Designing a nanobody against an XRE-family transcriptional regulator

The surface covered by this nanobody is a patch of helices and adjoining loops on a Phyllobacterium transcriptional regulator with an XRE-family helix-turn-helix domain. Aspartates, glutamates and arginines lie there alongside nonpolar side chains such as leucine and methionine. Every structure and effect described here is computed, and nothing rests on a binding measurement.

Target sequence: MFAPYQLIRAARVALDLRQDELSERAGVSTRAVRQIENGYPVARSTMEQVQGALEEMGVTFVRGGKGYGPGMRLPTSIVARQKFNPC

Starting nanobody: QVQLVESGGGLVQAGGSLRLSCAASGFTSSDLYFHWYRQAPGKEREWVAAIYSKSGRTHYADSVKGRFTISRDNAKNTVYLQMNSLKPEDTAVYYCNVKEFHRGRPPYSYWGQGTQVTVSA

In silico complex, binder last:
Amino acid sequence: MFAPYQLIRAARVALDLRQDELSERAGVSTRAVRQIENGYPVARSTMEQVQGALEEMGVTFVRGGKGYGPGMRLPTSIVARQKFNPC
Amino acid sequence: QVQLVESGGGLVQAGGSLRLSCAASGFTSSDLYFHWYRQAPGKEREWVAAIYSKSGRTHYADSVKGRFTISRDNAKNTVYLQMNSLKPEDTAVYYCNVKEFHRGRPPYSYWGQGTQVTVSA
Repeated sequence: MFAPYQLIRAARVALDLRQDELSERAGVSTRAVRQIENGYPVARSTMEQVQGALEEMGVTFVRGGKGYGPGMRLPTSIVARQKFNPC
Repeated sequence: QVQLVESGGGLVQAGGSLRLSCAASGFTSSDLYFHWYRQAPGKEREWVAAIYSKSGRTHYADSVKGRFTISRDNAKNTVYLQMNSLKPEDTAVYYCNVKEFHRGRPPYSYWGQGTQVTVSA
């Protein structure tokens, strides 16, 4: 099962990764990562490598269900505190 | 404890050269992505160049291709930015950044304090 390209891009950004860093981790060209994230067709093996690299870093992609589209879970080590400007 | 110390900045005339260094220590992984970023006054921080520790592959922003060279001394854990044909628009604080990768975890990013580069017309 492959995640939609929108979630591939979202996962990369959520992990604070550049496209070149993801491409190195996945063993594909940076162009291939760019093509995936823009919804262009790529080889199945290329998609397996890119999604697999994100999963290795702790992302879990979740299928859509009744009433839900597809989603993702970030690794538990990502803890963000939203900061707000003082009033 | 991770430490990144930049050095080599200074004042130089347009057309001149500088070599920046980033001494890196305290990492628990050998899977490291080294970057140089820069920030000019009143502008957003801009990526400049990268080198991946495992492959040695380099990447450059279009604005610096052919003028800047990133390199790494594996024995010293030091990354360099050779800056040639400098232009006034290269004036910025230059930051060393390292992303440290571990199996099964997201990468951690570390920043140096920066070194000033000023290019006079």

Residues are numbered sequentially along each chain, not by an antibody scheme. In the starting model, the binder's CDR1 and CDR2 loops face target Asp20, Glu21, Glu24 and Arg25, while CDR3 extends over target Asp16, Leu17, Glu56, Met57, Pro75 and Ile78. All substitutions are in the binder. Each variant is made from, and compared with, the best design so far, called the working design.

1. What happens when p.Ser55Ala in CDR2 is combined with p.Pro107Leu in CDR3? Result: The variant is predicted to bind more weakly, and the starting sequence remains the working design. Before the change, binder Ser55 only grazes target Glu24, and binder Pro107 rests against target Leu17. The variant cannot be placed reliably on the target, so its contacts are unknown and neither substitution can be singled out.

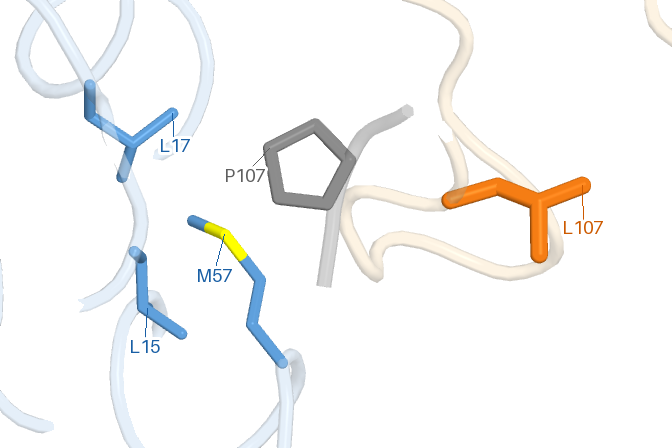
The p.Pro107Leu site, with the variant laid onto the earlier design's pose, showing the old side chain in gray, the new one in orange and target Leu15, Leu17 and Met57 in blue. Throughout, dashed lines are the polar contacts of just the one model drawn; the discussion ignores those that don't recur across predictions.

2. How does p.Tyr33Phe, which removes a hydroxyl from CDR1, affect the design? Result: It is predicted to be beneficial and enters the working design. Binder Tyr33 hydrogen-bonds to the backbone of target Glu21 and lies against Glu21 and Glu24. Phenylalanine gives up the bond but extends the packing to target Asp20. Elsewhere, binder His59 gains contact with target Glu24, and binder Lys99 stops packing against target Asp16. A plain ring may fit better over the carbon portions of these acidic side chains.

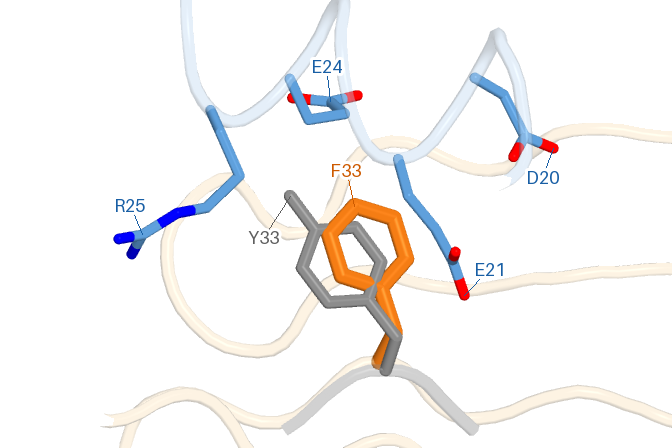
Binder p.Tyr33Phe beside target Asp20, Glu21, Glu24 and Arg25.

3. What follows from p.Phe33Tyr together with p.Gly104Pro in CDR3? Result: This is a far poorer predicted binder, and both substitutions are dropped. In the working design, binder Phe33 covers target Asp20, Glu21 and Glu24, and binder Gly104 shares a backbone hydrogen bond with target Glu56. No trustworthy complex emerges for the variant. Proline restricts the backbone and lacks an amide hydrogen, so it may add to the cost of restoring tyrosine, though it is not tested alone.

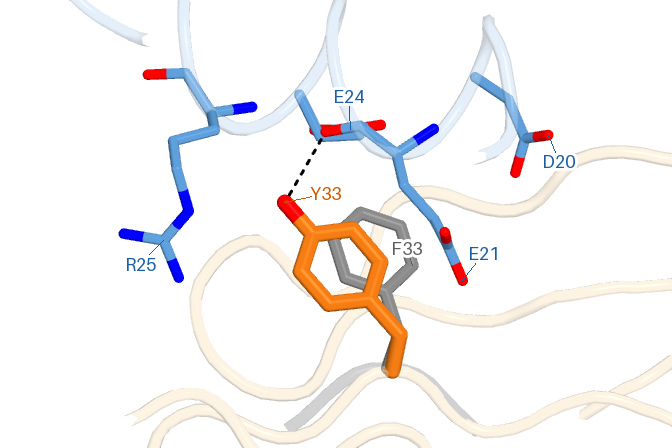
Binder p.Phe33Tyr with target Asp20, Glu21, Glu24 and Arg25.

4. What does p.Arg105Ser do in CDR3? Result: The variant is predicted to bind more tightly and becomes the working design. Binder Arg105 hardly reaches target Met57, whereas Ser105 forms a hydrogen bond with it, backbone to backbone. Neighboring binder Pro106 also gains packing against target Leu15. Since the new bond involves only main-chain atoms, the smaller side chain probably helps by letting the loop settle against the target.

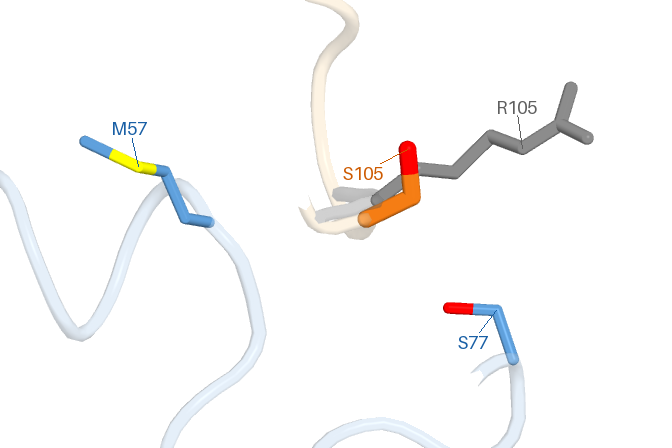
Binder p.Arg105Ser near target Met57 and Ser77.

5. How does the design respond to p.Phe101Asp in CDR3? Result: The substitution is predicted to be strongly deleterious. Binder Phe101 lies against target Leu17, Arg25 and Met57. Aspartate makes a salt bridge with Arg25 but leaves the nonpolar residues. Binder Phe33 also loses target Asp20, and binder His59 loses a hydrogen bond to target Glu24. The new charge pair seems a poor exchange for covering a hydrophobic patch, and Phe101 stays.

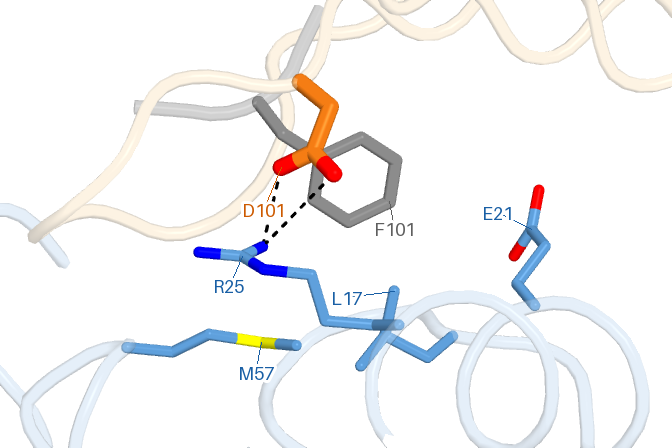
Binder p.Phe101Asp among target Leu17, Glu21, Arg25 and Met57.

6. What is the effect of p.Asp31Ser in CDR1 with p.Tyr52Glu in CDR2? Result: The pair gives a poorer predicted binder and is not kept. At binder position 31, a salt bridge to target Arg25 becomes a hydrogen bond. Binder Glu52 still touches target Glu24, as the tyrosine does, but now brings negative charges together. Lost attraction and added repulsion are both plausible causes, and this variant does not separate them.

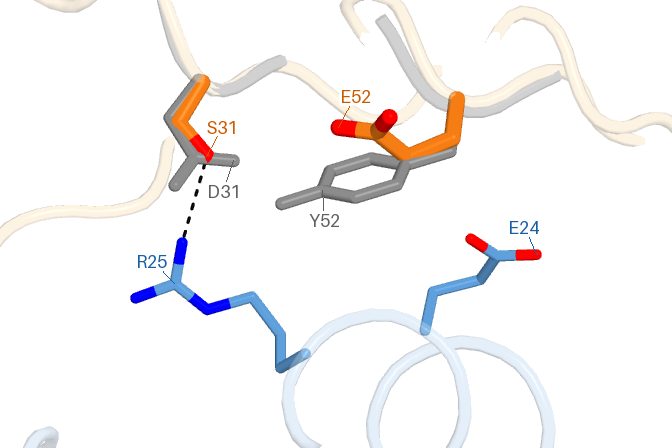
Binder p.Tyr52Glu and p.Asp31Ser with target Glu24 and Arg25.

7. What comes of p.Ser55Asp in CDR2? Result: The variant is predicted to bind more weakly, so serine stays. In the current working design, binder Ser55 hydrogen-bonds to target Glu24. Aspartate replaces that bond with a like charge close to the glutamate, which suggests repulsion. Farther away, the backbone bond between binder Ser105 and target Met57 also disappears.

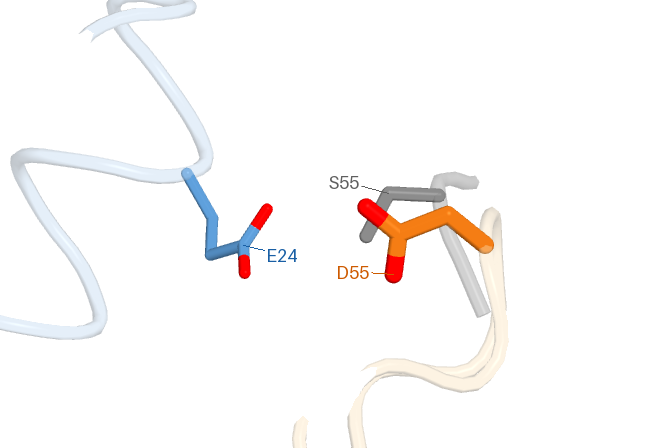
Binder p.Ser55Asp next to target Glu24.

8. How does p.Lys99Leu, near the start of CDR3, fare? Result: It is predicted to be highly deleterious and is set aside. Binder Lys99 lies along target Glu21, forms a salt bridge with it and donates a hydrogen bond to the backbone of target Asp16. With leucine, the binder's position on the target is uncertain. A shorter, uncharged side chain can supply neither polar interaction, which is the likely reason.

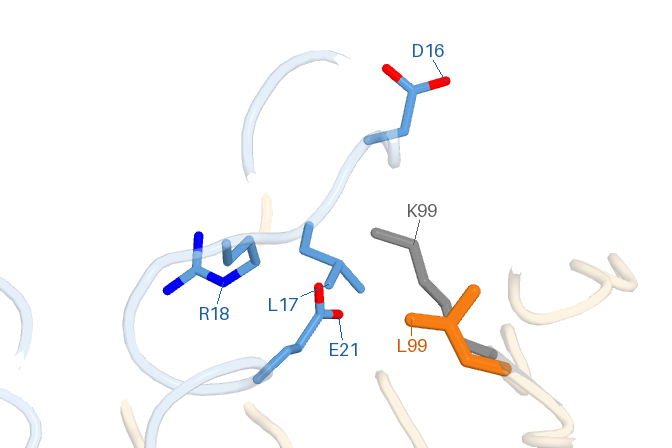
Binder p.Lys99Leu with target Asp16, Leu17, Arg18 and Glu21.

9. What happens with p.Arg103Ser in CDR3? Result: The substitution is predicted to be neutral, and the working design keeps arginine. Binder Arg103 packs against target Glu56 and forms a salt bridge with it, while serine makes only glancing contact. This bridge appears to add little, perhaps because water and loop flexibility offset the attraction.

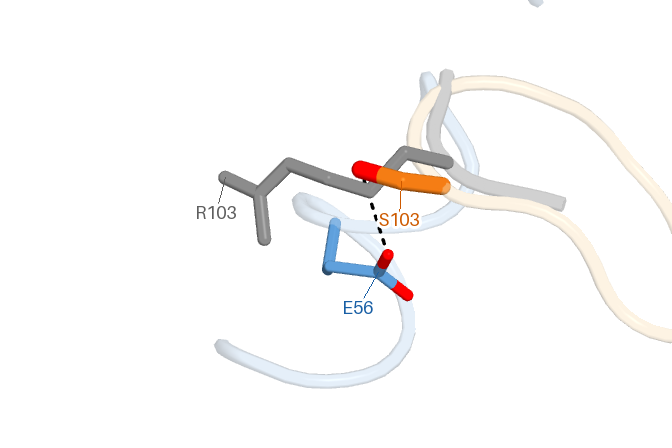
Binder p.Arg103Ser beside target Glu56.

10. What does p.Pro107Met do in CDR3? Result: The variant is predicted to bind much more weakly and is discarded. Binder Pro107 sits against target Leu17; methionine instead meets target Leu15 and hydrogen-bonds through its backbone to target Ser77. Meanwhile, binder Phe101 loses target Leu17, binder Ser105 loses its bond to target Met57, and binder Phe33 loses target Asp20. Such scattered losses suggest that the rigid proline holds CDR3 in a shape on which other contacts depend.

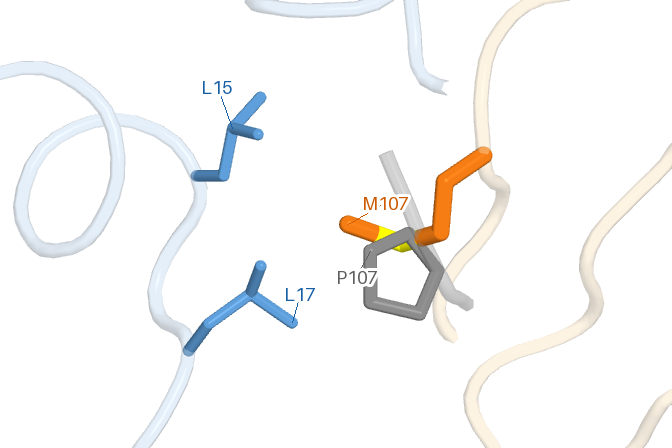
Binder p.Pro107Met near target Leu15 and Leu17.

11. How does p.Phe33Tyr behave on its own, now that binder Ser105 is present? Result: It makes a poorer predicted binder, and phenylalanine is retained. Tyrosine keeps the packing against target Asp20, Glu21 and Glu24 and adds a hydrogen bond to Asp20. However, the bonds from binder His59 to target Glu24 and from binder Ser105 to target Met57 are lost. Accommodating the hydroxyl may shift the binder enough to cost more than the new bond returns.

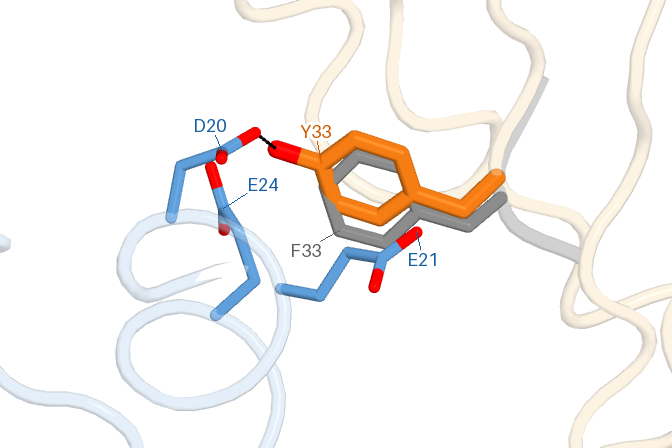
Binder p.Phe33Tyr facing target Asp20, Glu21 and Glu24.

12. What is the effect of p.Tyr52Phe in CDR2? Result: Predicted binding is about the same, so tyrosine stays. Binder Tyr52 contacts target Glu24, and phenylalanine reaches target Asp20 and Glu21 as well. Around it, binder Phe33 trades target Asp20 for Arg25, while target Glu24 loses its packing with binder Arg57 and its hydrogen bond with binder His59. The gains and losses appear to cancel.

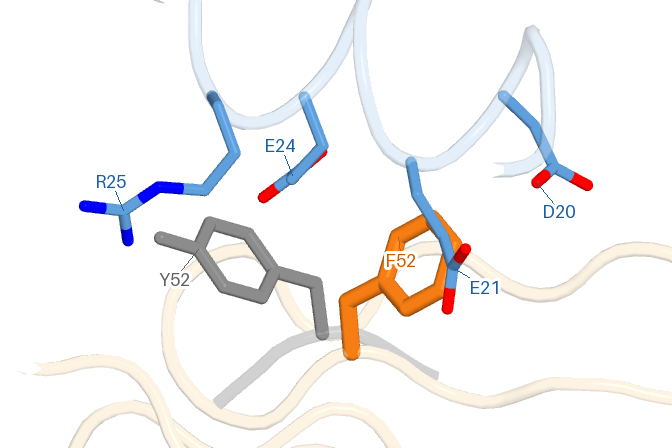
Binder p.Tyr52Phe with target Asp20, Glu21, Glu24 and Arg25.

13. What follows when p.Phe33Ser puts a small polar residue in CDR1? Result: The substitution is predicted to be deleterious and is not adopted. Where binder Phe33 spans target Asp20, Glu21 and Glu24, serine just brushes Glu21. Binder Tyr52 picks up packing against target Glu21 and hydrogen bonds to its backbone and to target Asp20, but these apparently do not replace the broad surface of the ring.

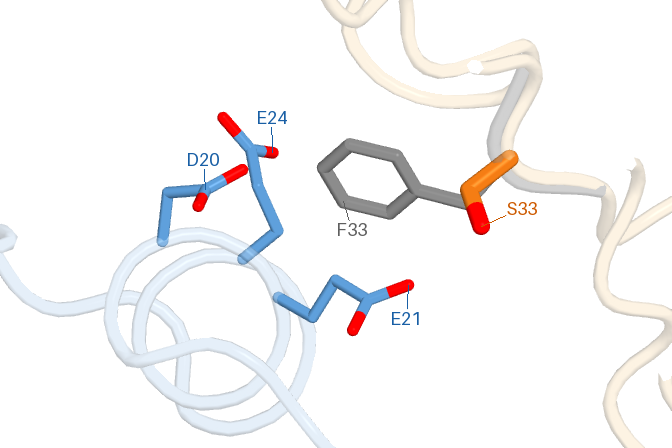
Binder p.Phe33Ser beside target Asp20, Glu21 and Glu24.

14. How does the design respond to p.Phe101Leu? Result: The variant is predicted to bind more weakly, leaving the working design unchanged. Leucine keeps the phenylalanine's contact with target Arg25 but not those with Leu17 and Met57, and binder Phe33 loses target Asp20. Aspartate at this position misses the same nonpolar residues. Hydrophobic character alone therefore seems insufficient, and the reach and flat shape of the ring probably matter too.

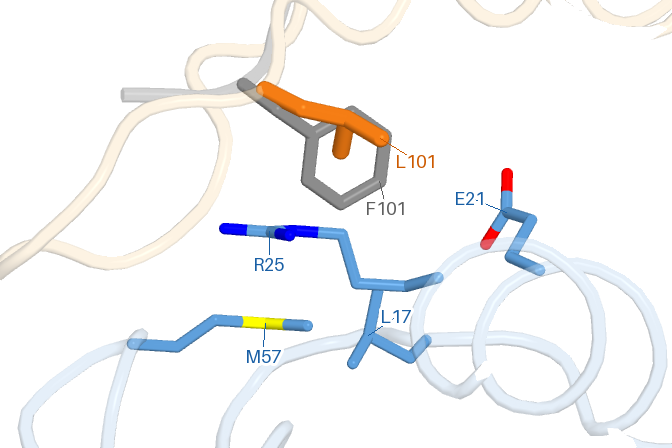
Binder p.Phe101Leu among target Leu17, Glu21, Arg25 and Met57.

15. What comes of pairing p.Lys99Arg with p.Pro106Ala in CDR3? Result: This is a better predicted binder, and both substitutions join the working design. Binder Arg99 preserves the lysine's interactions with target Glu21 and the Asp16 backbone, and its broad guanidinium group adds a salt bridge to Asp16. Binder Ala106 still touches target Leu15 but exchanges the proline's packing against target Pro75 and Ile78 for a hydrogen bond from its own backbone to target Ser77. Either substitution, or both, could account for the gain.

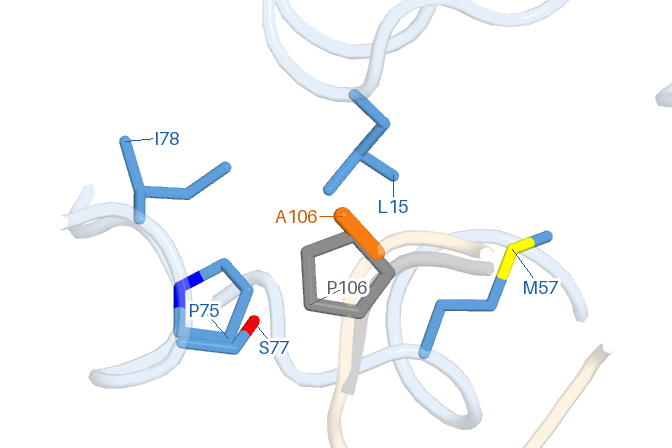
Binder p.Pro106Ala with target Leu15, Met57, Pro75, Ser77 and Ile78.

16. What happens when p.Phe33Arg brings a positive charge into CDR1? Result: The variant is predicted to bind far more weakly and is rejected. Binder Phe33 lies over target Asp20, Glu21 and Glu24, all acidic, yet arginine yields no dependable model of the complex, so there are no new contacts to explain the result. Taken with tyrosine and serine, it suggests that this position depends on the fit of a nonpolar ring more than on complementary charge.

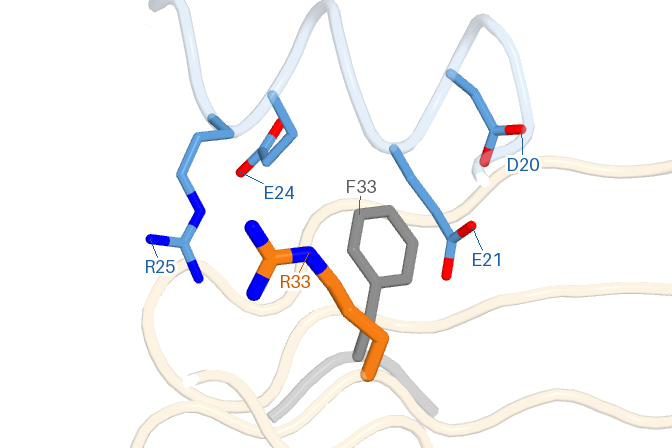
Binder p.Phe33Arg with target Asp20, Glu21, Glu24 and Arg25.

17. How does p.Arg99Pro fare? Result: It is predicted to be strongly deleterious, and arginine remains. Binder Arg99 forms salt bridges with target Asp16 and Glu21 and a hydrogen bond to the Asp16 backbone. The proline variant has no reliably modelled binding position. Like leucine, proline offers neither a charge nor a side-chain hydrogen-bond donor, and it may also distort the base of CDR3.

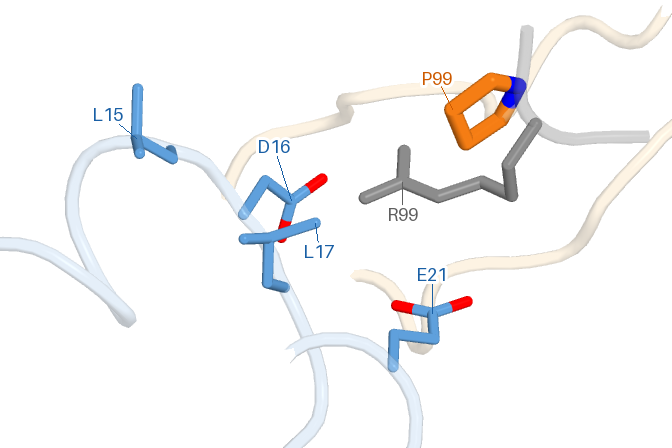
Binder p.Arg99Pro with target Leu15, Asp16, Leu17 and Glu21.

18. What does p.Arg103His do in CDR3? Result: The variant is predicted to bind about as tightly as the working design and is not carried forward. Histidine keeps the arginine's packing against target Glu56 but replaces the salt bridge with a hydrogen bond to that residue's backbone. As with serine, the charge pair appears dispensable.

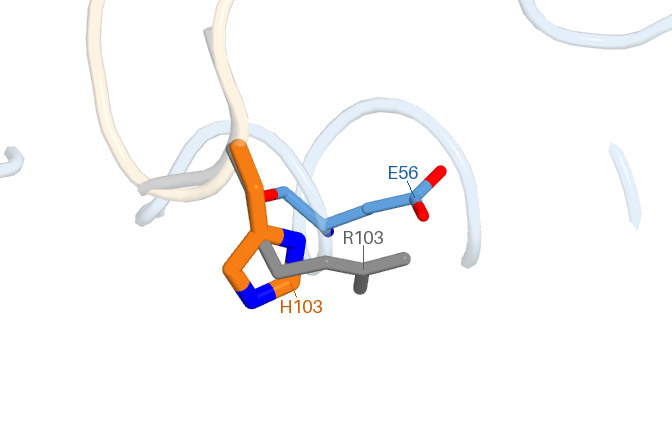
Binder p.Arg103His next to target Glu56.

19. What is the effect of p.Arg103Ser with binder Arg99 and Ala106 in place? Result: The substitution is again predicted to be neutral, and the working design stands. This time serine hydrogen-bonds to target Glu56, in place of the arginine's packing and salt bridge. Different contacts give similar outcomes here, which suggests that this side chain contributes little.

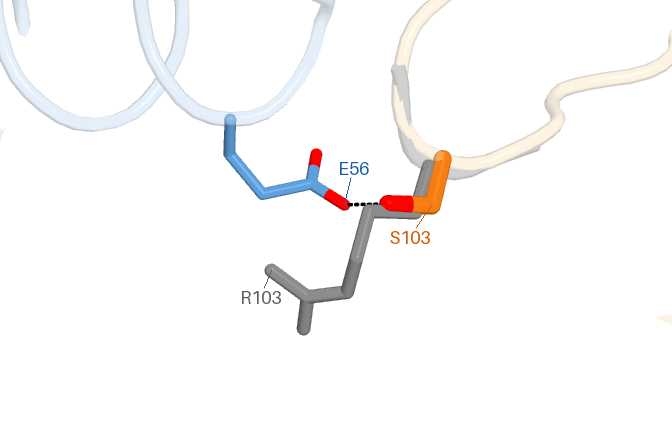
Binder p.Arg103Ser with target Glu56.

The best design overall is variant 15, which carries p.Tyr33Phe, p.Lys99Arg, p.Arg105Ser and p.Pro106Ala. It is a far better predicted binder than the starting nanobody, although confidence in its modelled interface is only moderate.

Final sequence: QVQLVESGGGLVQAGGSLRLSCAASGFTSSDLFFHWYRQAPGKEREWVAAIYSKSGRTHYADSVKGRFTISRDNAKNTVYLQMNSLKPEDTAVYYCNVREFHRGSAPYSYWGQGTQVTVSA

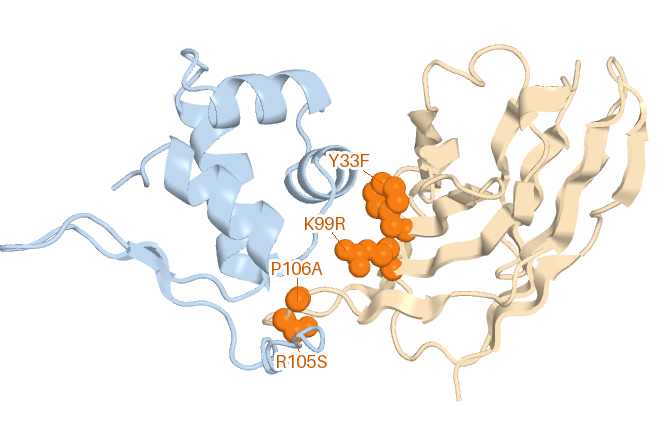
The whole final complex, with the target in pale blue, the binder in pale orange and the side chains that differ from the start as orange spheres.

What does this target want from a binder? The predictions favor an interface built on binder positions 33, 99 and 101. Position 99 calls for a long, positive side chain that reaches target Asp16 and Glu21, as lysine and arginine do; leucine and proline are strongly disfavored. Position 33 does best with phenylalanine across target Asp20, Glu21 and Glu24, ahead of tyrosine, serine and especially arginine. Position 101 also favors phenylalanine, which spans target Leu17, Arg25 and Met57 where leucine and aspartate fall short.

Farther along CDR3, the predictions favor a loop whose backbone can hydrogen-bond to the target: binder Gly104 to target Glu56, binder Ser105 to target Met57, and binder Ala106 to target Ser77, with binder Pro107 against target Leu17. The predicted benefit of Ser105 is seen in isolation, whereas Ala106 and Arg99 are supported only as a pair. Replacing Pro107 is best avoided, as is, on less direct evidence, proline at position 104.

Binder position 103 tolerates arginine, histidine or serine, and position 52 accepts tyrosine or phenylalanine. The predictions disfavor negative charge beside target Glu24, as shown at binder position 55 and suggested at 52. They also disfavor gaining a hydrogen bond or salt bridge at the expense of the ring packing at binder positions 33 and 101.